Side-chain preferences of a nanobody against a cyanobacterial DUF6972 protein

A leucine set in an otherwise acidic stretch of loop is the most distinctive residue of this site on the DUF6972 domain-containing protein from Cyanophyceae. It offers a hydrophobic surface between carboxylates, close to another stretch rich in lysine and threonine.

The target sequence is: MSGIDRELTLETRTSLIDKHLPGTQKAESELESEGIVHLFNDRETMERVVTEIKLRGERTGSDDLEDNYERYGLYFSEPIGYILKADGTRIPLQYGEIKIKKTTGKYHVIPRTRPRTSY

The starting nanobody is: EVQLVESGGGLVQPGRSLTLSCAASGFTFNDYIMGWYRQAPGKQRELVAAISNVFIKYADSVKGRFTISRDNAKNSIYLQMNSLRPEDTALYYCALLVDLGTDDKPKTQLYWGQGTQVTVSS

Computed backbone of the complex, before any changes:
């Protein structure tokens, strides 16, 4: 039924990956500039989330070209990450989303609360 | 600067074929998508087909009847429309999507052609 049945190329711009990993300079910069950041628990979790979405993720998002990403996602039974706020508050996240850039075919992954709501 | 010029529309009977063309100029981007949208009176514009180096998509309503293709040497795309039906009647627009973003500031730009009318009627 679901999953991604083709080979995917990881995004080569490492800042798009690093900003979702705790302890990186990009994550710290994102927290400082935006006041919040969405983080995976660790790299091992991020890689497991990618594996699971490739196997059984559901296609979401829009086919319209105004969205430059194909999106696939999956709810997990345990938190895979958290929103970190500038005051130190953490809010658990249980939805993972692979974003595949339509223009380049390169992907990265983000932890979320739920699928993107706009089509 | 960026220009998209559509051609090939017309009035045809059901069951017949048309080929739409779109020539793009005025840009030098390597990573872009071109595609076709259509808009019938009273309806929202909808994606018909799109193509890039790594991505091709058709609307379900046209799969098996329409074929998008690309000629990189001419910066052009084509839409072969076979087995045309009255519900394919619409103004067909060429579209170009370019990713202009940087690492820190994602930005996309969508450009539109003027449209070419396809009318399928007895």
């Amino acid at each position: 039924m679901s999953g991604i049945d083709r080979e995917l190329t990881l995004e080569t711009r490492t800042s798009l990956i690093d900003k979702h990993l705790p302890g990186t300079q990009k994550a710290e910069s994102e927290l400082e500039s935006e006041g919040i950041v969405h983080l995976f628990n660790d790299r091992e979790t991020m890689e497991r989330v990618v594996t699971e979405i490739k196997l059984r993720g559901e296609r979401t998002g829009s086919d319209d070209l105004e969205d430059n990403y194909e999106r696939y996602g999956l709810y997990f039974s345990e938190p895979i990450g958290y929103i970190l706020k500038a005051d130190g508050t953490r809010i658990p996240l249980q939805y993972g989303e692979i974003k595949i850039k339509k223009t380049t075919g390169k992907y990265h992954v983000i932890p979320r609360t739920r699928p993107r709501t706009s089509y | 600067e960026v220009q998209l010029v559509e051609s090939g529309g017309g009035l045809v009977q059901p069951g017949r074929s048309l080929t739409l063309s779109c020539a793009a100029s005025g840009f030098t981007f390597n990573d872009y998508i071109m595609g076709w949208y259509r808009q019938a009176p009273g309806k929202q514009r909808e994606l018909v087909a799109a193509i890039s180096n790594v991505f091709i998509k058709y609307a379900d309503s046209v799969k098996g009847r329409f074929t998008i293709s690309r000629d990189n040497a001419k910066n052009s795309i084509y839409l072969q429309m076979n087995s045309l039906r009255p519900e394919d009647t619409a103004l067909y627009y060429c579209a170009l999507l370019v990713d202009l973003g940087t690492d820190d500031k994602p930005k996309t730009q969508l450009y539109w052609g003027q449209g070419t009318q396809v009318t399928v009627s007895s």

Numbering runs sequentially along each chain, without an antibody scheme. All structures and outcomes are computed rather than measured, and each change in predicted binding expresses how a structure prediction model judges that variant's interface.

In the starting complex the target leucine, L65, is surrounded by binder residues I33, Y37, L47, A50 and L97. The binder's CDR2 lies against target D63, E70, K102, T104 and G105, while its CDR3 touches target N68 and pairs acidic side chains with target R13, K26 and K101. Each step makes one mutation in the reference, the best binder design so far, and is compared with it.

1. T108H, in CDR3, ranks worse, and the starting design remains the reference. The threonine rests against target N68, whereas the histidine variant cannot be placed with confidence. An imidazole ring may be too bulky for the space beside this asparagine, although there is no reliable structure to show it.

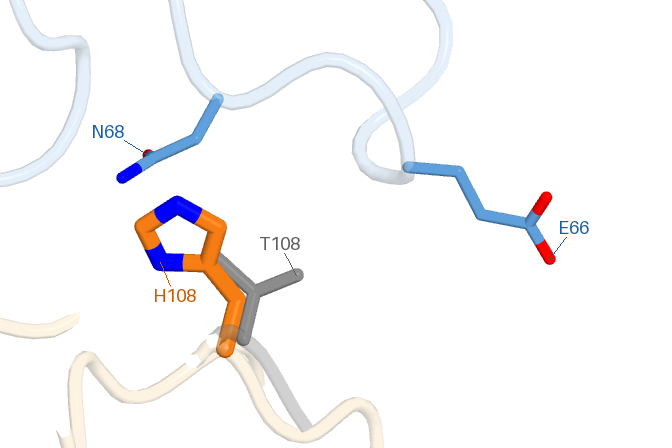
Binder mutation T108H is shown with the old side chain in gray, the new one in orange and target E66 and N68 in blue. Each close-up shows one of several predicted models, with close polar atoms joined by dashes; the discussion ignores those that don't recur across predictions.

2. With D103E, also in CDR3, the ranking is about the same and the reference stands. The aspartate lies against target R13 and forms a salt bridge with it. Glutamate, one methylene longer, instead meets target S15 and hydrogen bonds to it. Either the new interaction offsets the old, or neither contributes much.

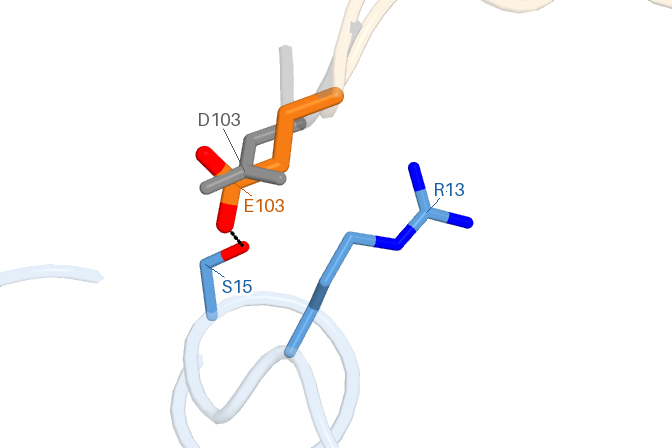
Binder mutation D103E is shown with target R13 and S15.

3. F55L, in CDR2, leaves the ranking essentially unchanged and is not kept. Phenylalanine contacts target E70 and K102, and leucine retains only K102. This suggests that the useful part of the phenylalanine's contact is with the lysine, whose long hydrocarbon stem can suit an aliphatic partner as well as a ring.

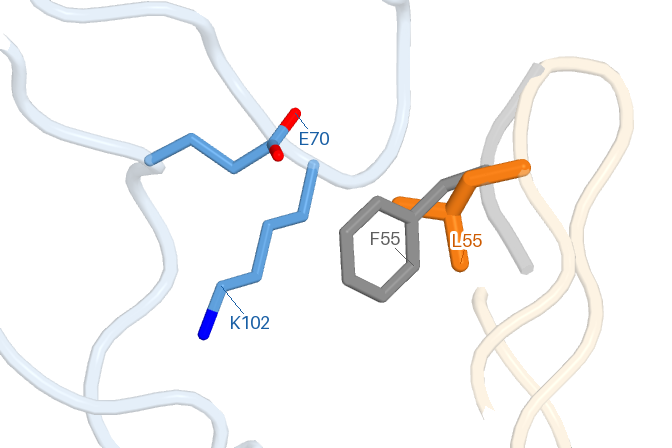
Binder mutation F55L appears beside target E70 and K102.

4. The CDR3 mutation D99T ranks worse, so aspartate stays. It forms a salt bridge with target K101 that neutral threonine cannot reproduce, and the variant has no dependable predicted arrangement on the target. Loss of the charge pairing is the likely cause.

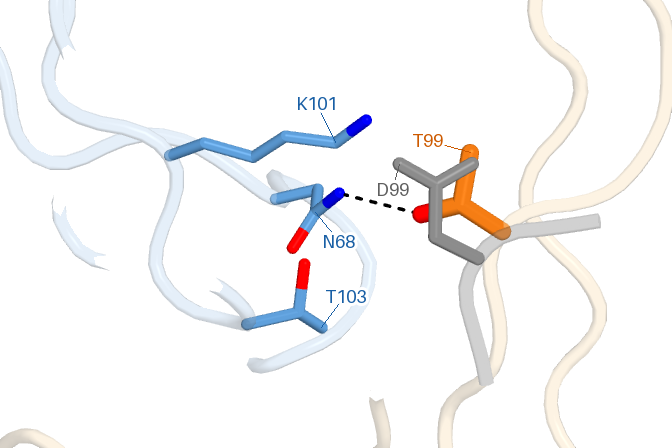
Target N68, K101 and T103 are drawn around binder mutation D99T.

5. F55Y ranks better and becomes the reference. Tyrosine lies against target E70 and K102 just as phenylalanine does, so the contacts do not explain the gain. A hydroxyl may make the ring better suited to these charged surroundings, but no new hydrogen bond is seen.

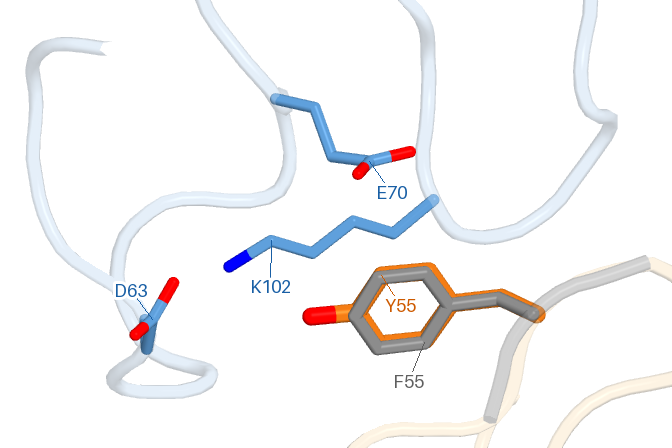
Binder mutation F55Y is shown with target D63, E70 and K102.

6. D99E ranks better, and the new reference carries it together with Y55. Aspartate pairs only with target K101. Glutamate keeps that salt bridge, lies against the lysine, and adds a salt bridge to target R13 and a hydrogen bond to target N68. Elsewhere, binder K105 gains a salt bridge with target E34. Taken with the threonine result, this suggests that the position benefits from a negative charge with enough reach to serve neighbouring basic residues.

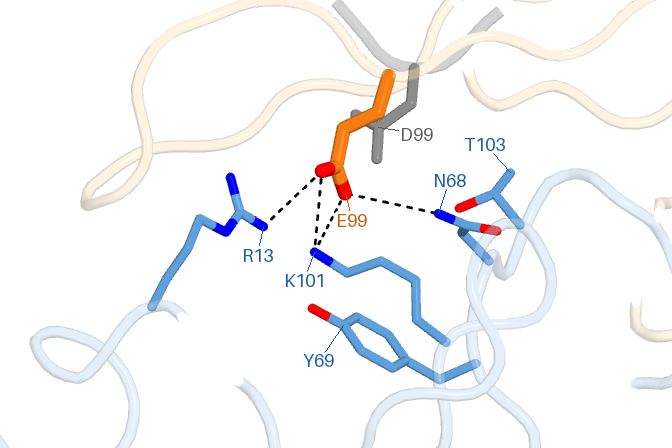
Binder mutation D99E appears among target R13, N68, Y69, K101 and T103.

7. Introducing V54H in CDR2 gives a design that ranks worse, and valine is retained. Both side chains contact target T104 and G105, and histidine also hydrogen bonds to the T104 backbone. The contacts alone therefore do not account for the decline. Fitting a larger, more polar group against this surface may cost more than the bond returns.

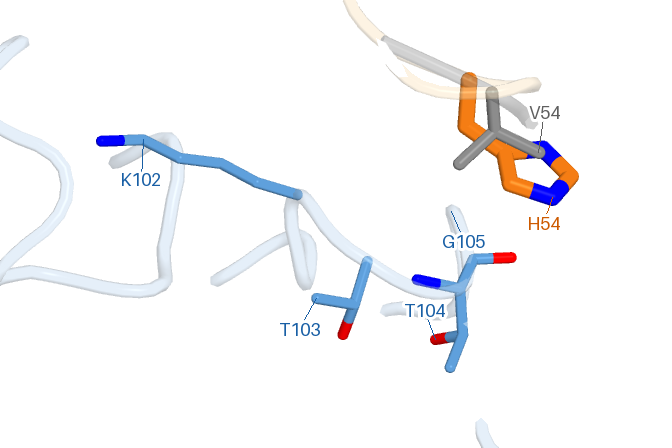
Binder mutation V54H is shown with target K102, T103, T104 and G105.

8. D103P ranks level with the reference and is not carried forward. Proline gives up the salt bridge to target R13 and only grazes R13, S15 and L16, while binder K105 gains a hydrogen bond to target S33. Since glutamate and proline both lose the bridge without a clear penalty, it appears dispensable at this position.

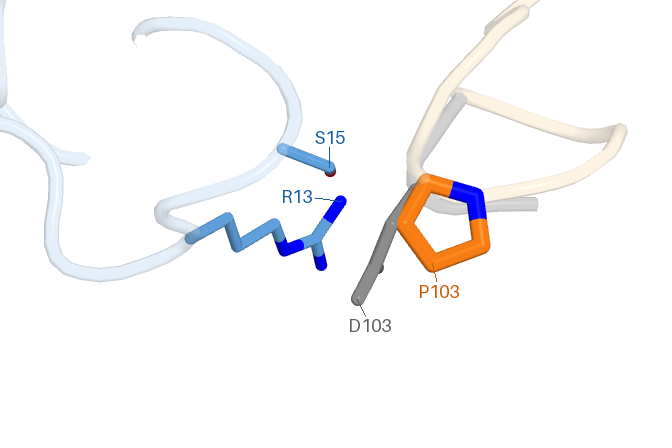
Target R13 and S15 are drawn beside binder mutation D103P.

9. T108Y ranks worse and is discarded. Tyrosine preserves the threonine's contact with target N68, but binder E99 loses its hydrogen bond to N68 and its close fit against target K101. Binder L47 also parts from target L65. A large ring here seems to disturb the surrounding interface, a reading consistent with the histidine result.

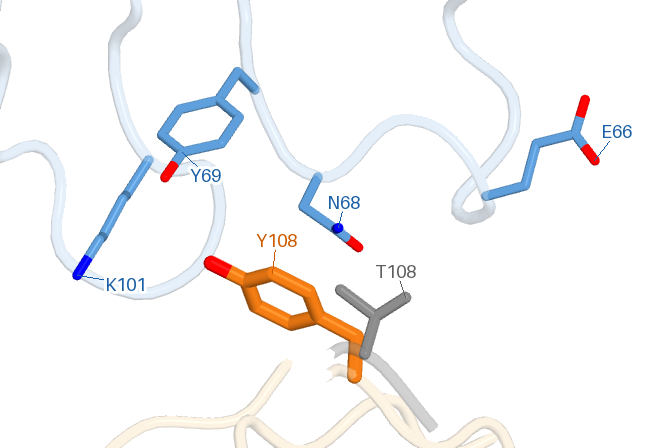
Binder mutation T108Y is shown with target E66, N68, Y69 and K101.

10. With Y55M the design ranks worse, leaving tyrosine in place. The ring rests against target E70 and K102, whereas methionine merely brushes K102. Leucine, which keeps a full contact with that lysine, matches phenylalanine, so the weakness may lie in how loosely the flexible methionine sits rather than simply in the missing ring.

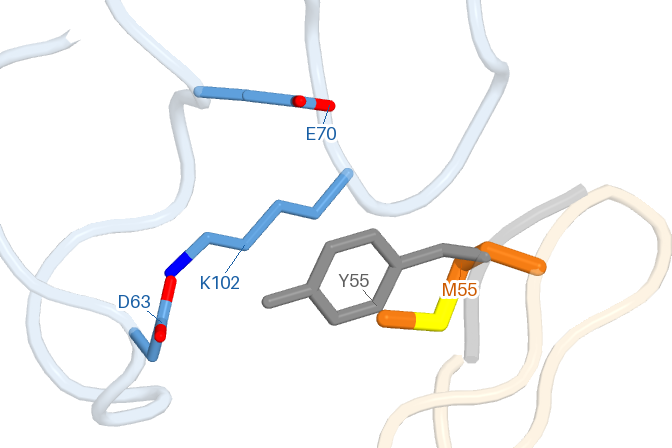
Binder mutation Y55M appears beside target D63, E70 and K102.

11. A50H, in CDR2, ranks far worse and is dropped. The alanine's methyl group sits directly against target L65, and with histidine the model finds no convincing placement for the binder. The larger, polar side chain probably takes up room that the target leucine needs.

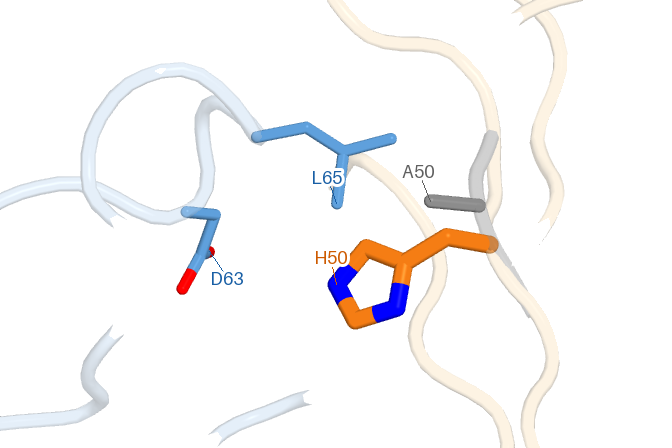
Binder mutation A50H is shown with target D63 and L65.

12. The CDR3 mutation L97Y ranks worse, and the reference keeps leucine. Either residue contacts target L65 and N68. With tyrosine, however, binder E99 loses its salt bridge to target R13 and its close contact with target K101, and binder L47 no longer reaches target L65. As at binder position 108, added bulk near target N68 appears to preserve local contacts at the expense of others.

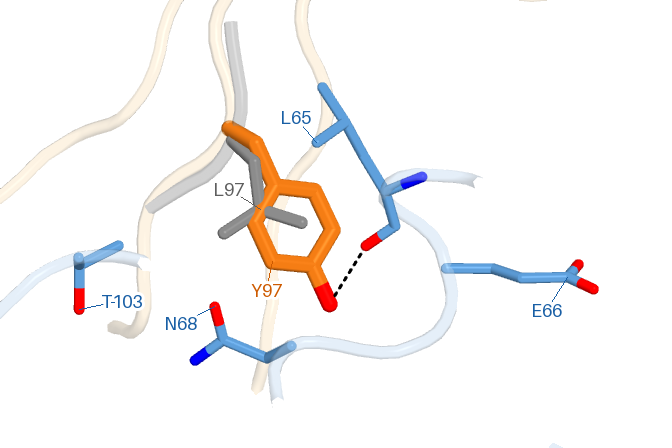
Target L65, E66, N68 and T103 are drawn around binder mutation L97Y.

13. I33L, in CDR1, ranks better and joins Y55 and E99 in the reference. Leucine keeps the isoleucine's contacts with target L65 and K102 but leaves target T103. Around it, binder L47 gains contact with target D63, and binder L110 meets target L65 as binder A50 loses it. The isomers are alike in size and hydrophobicity, so the benefit plausibly comes from shape, with the shifted branch letting the target loop settle differently.

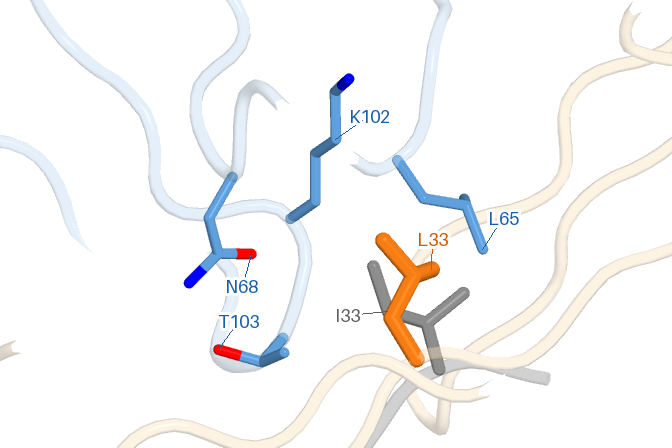
Binder mutation I33L is shown with target L65, N68, K102 and T103.

14. S52L, in CDR2, ranks far worse, so serine remains. Its hydroxyl hydrogen bonds to the backbone of target K102, an interaction that requires close approach. The leucine side chain cannot make this bond, and the variant yields no trustworthy complex. Lost hydrogen bonding and added bulk may both contribute, and this mutation does not separate them.

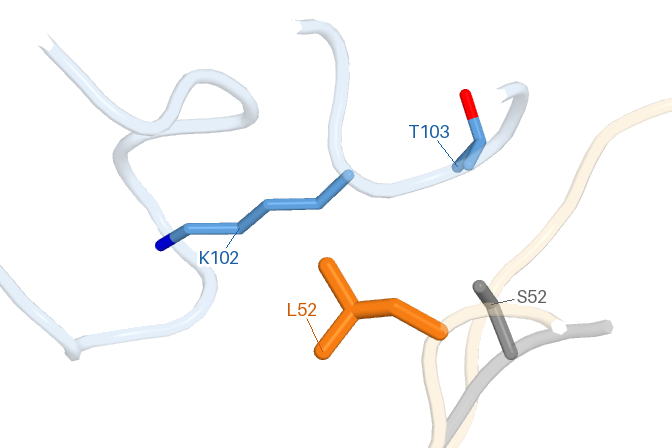
Binder mutation S52L, with the variant laid onto the earlier design's pose, is shown with target K102 and T103.

15. On making Y55R, the design ranks far worse and the reference is unchanged. Arginine forms a salt bridge with target E70, but abandons the tyrosine's contact with target K102 and brings its positive charge near target R6. Binder S52 loses its hydrogen bond to the K102 backbone, although binder L97 gains contact with target T103. The new charge pair seems a poor exchange for a looser hold on K102 and possible repulsion.

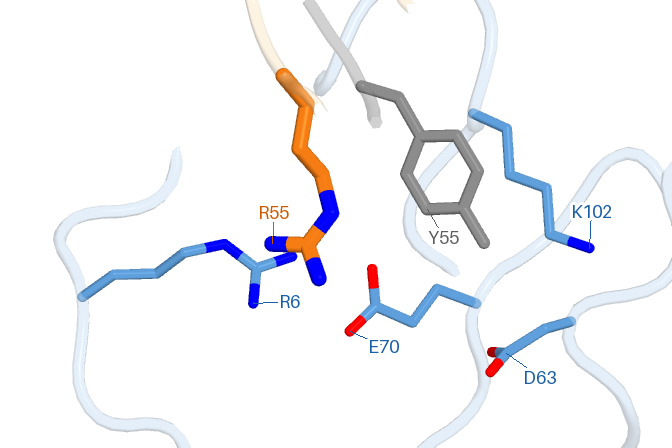
Binder mutation Y55R appears among target R6, D63, E70 and K102.

16. L33W ranks far worse, and leucine is kept. The leucine fits against target L65 and K102, while the position of the tryptophan variant on the target is uncertain. A space that discriminates between leucine and isoleucine is probably too confined for an indole ring.

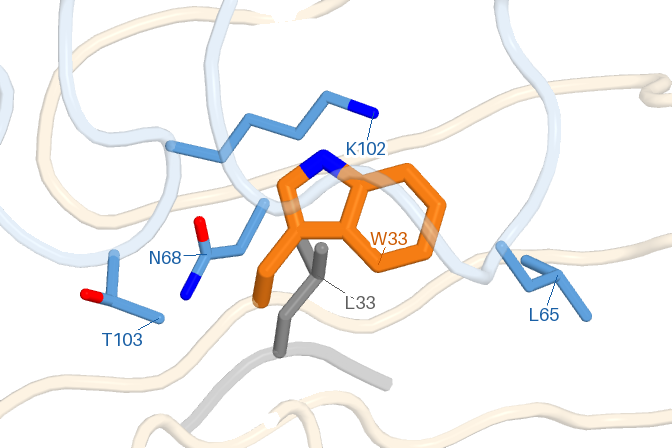
Binder mutation L33W is shown with target L65, N68, K102 and T103.

17. The mutation Y55G ranks far worse and is not adopted. Removing the side chain ends the contacts with target E70 and K102, and glycine makes no persistent contact of its own. As with arginine, binder L97 gains target T103 while binder S52 loses its bond to the K102 backbone. The shared pattern suggests that a side chain resting on this lysine helps hold the serine in position.

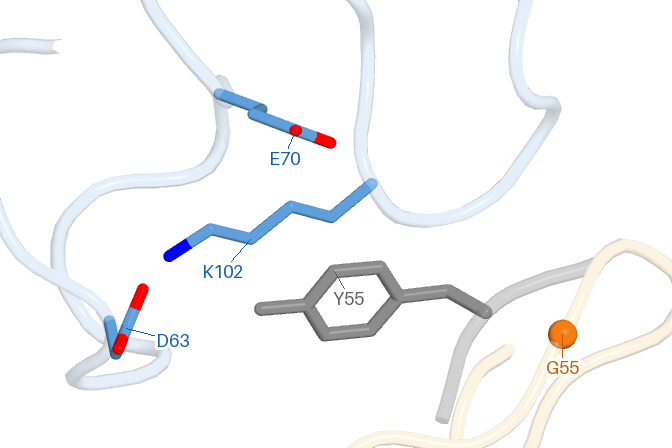
Target D63, E70 and K102 are drawn beside binder mutation Y55G.

The best design overall is the reference established in step 13, which carries I33L, F55Y and D99E. It ranks far better than the starting nanobody, and its interface is predicted with moderate confidence.

Its sequence is: EVQLVESGGGLVQPGRSLTLSCAASGFTFNDYLMGWYRQAPGKQRELVAAISNVYIKYADSVKGRFTISRDNAKNSIYLQMNSLRPEDTALYYCALLVELGTDDKPKTQLYWGQGTQVTVSS

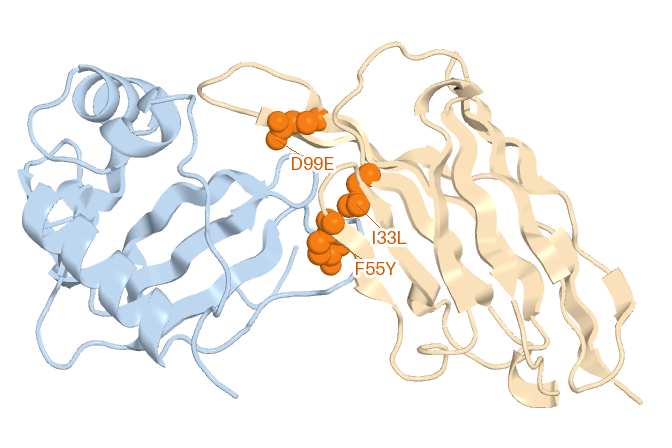
The whole final complex is shown with the target in pale blue, the binder in pale orange and the side chains that differ from the start as orange spheres.

The predictions favor a binder that fits closely around target L65 and K102 and supplies negative charge to target K101 and R13. On the binder, this means leucine at 33 against L65 and K102, a small hydrogen-bonding serine at 52 for the K102 backbone, tyrosine at 55 against E70 and K102, and glutamate at 99 to reach both basic residues. The final model also has binder Y37 hydrogen bonding to target D64 and the L65 backbone, and binder L110 against target L65 and E66. Salt bridges join binder K57 to target D63, binder D104 to target K26, and binder K105 to target E30 and E34, but none of these additional positions is tested by mutation.

The predictions disfavor bulky replacements at binder positions 33, 50 and 52 most strongly, and they prefer the existing valine, leucine and threonine to the rings tried at 54, 97 and 108. They also argue against removing the charge at binder position 99 or weakening the contact between binder position 55 and target K102, whereas binder position 103 tolerates both replacements tried. An added hydrogen bond or salt bridge is not enough to improve predicted binding here, and the favored mutations are conservative ones that keep a side chain's character while adjusting its reach, branching or polarity.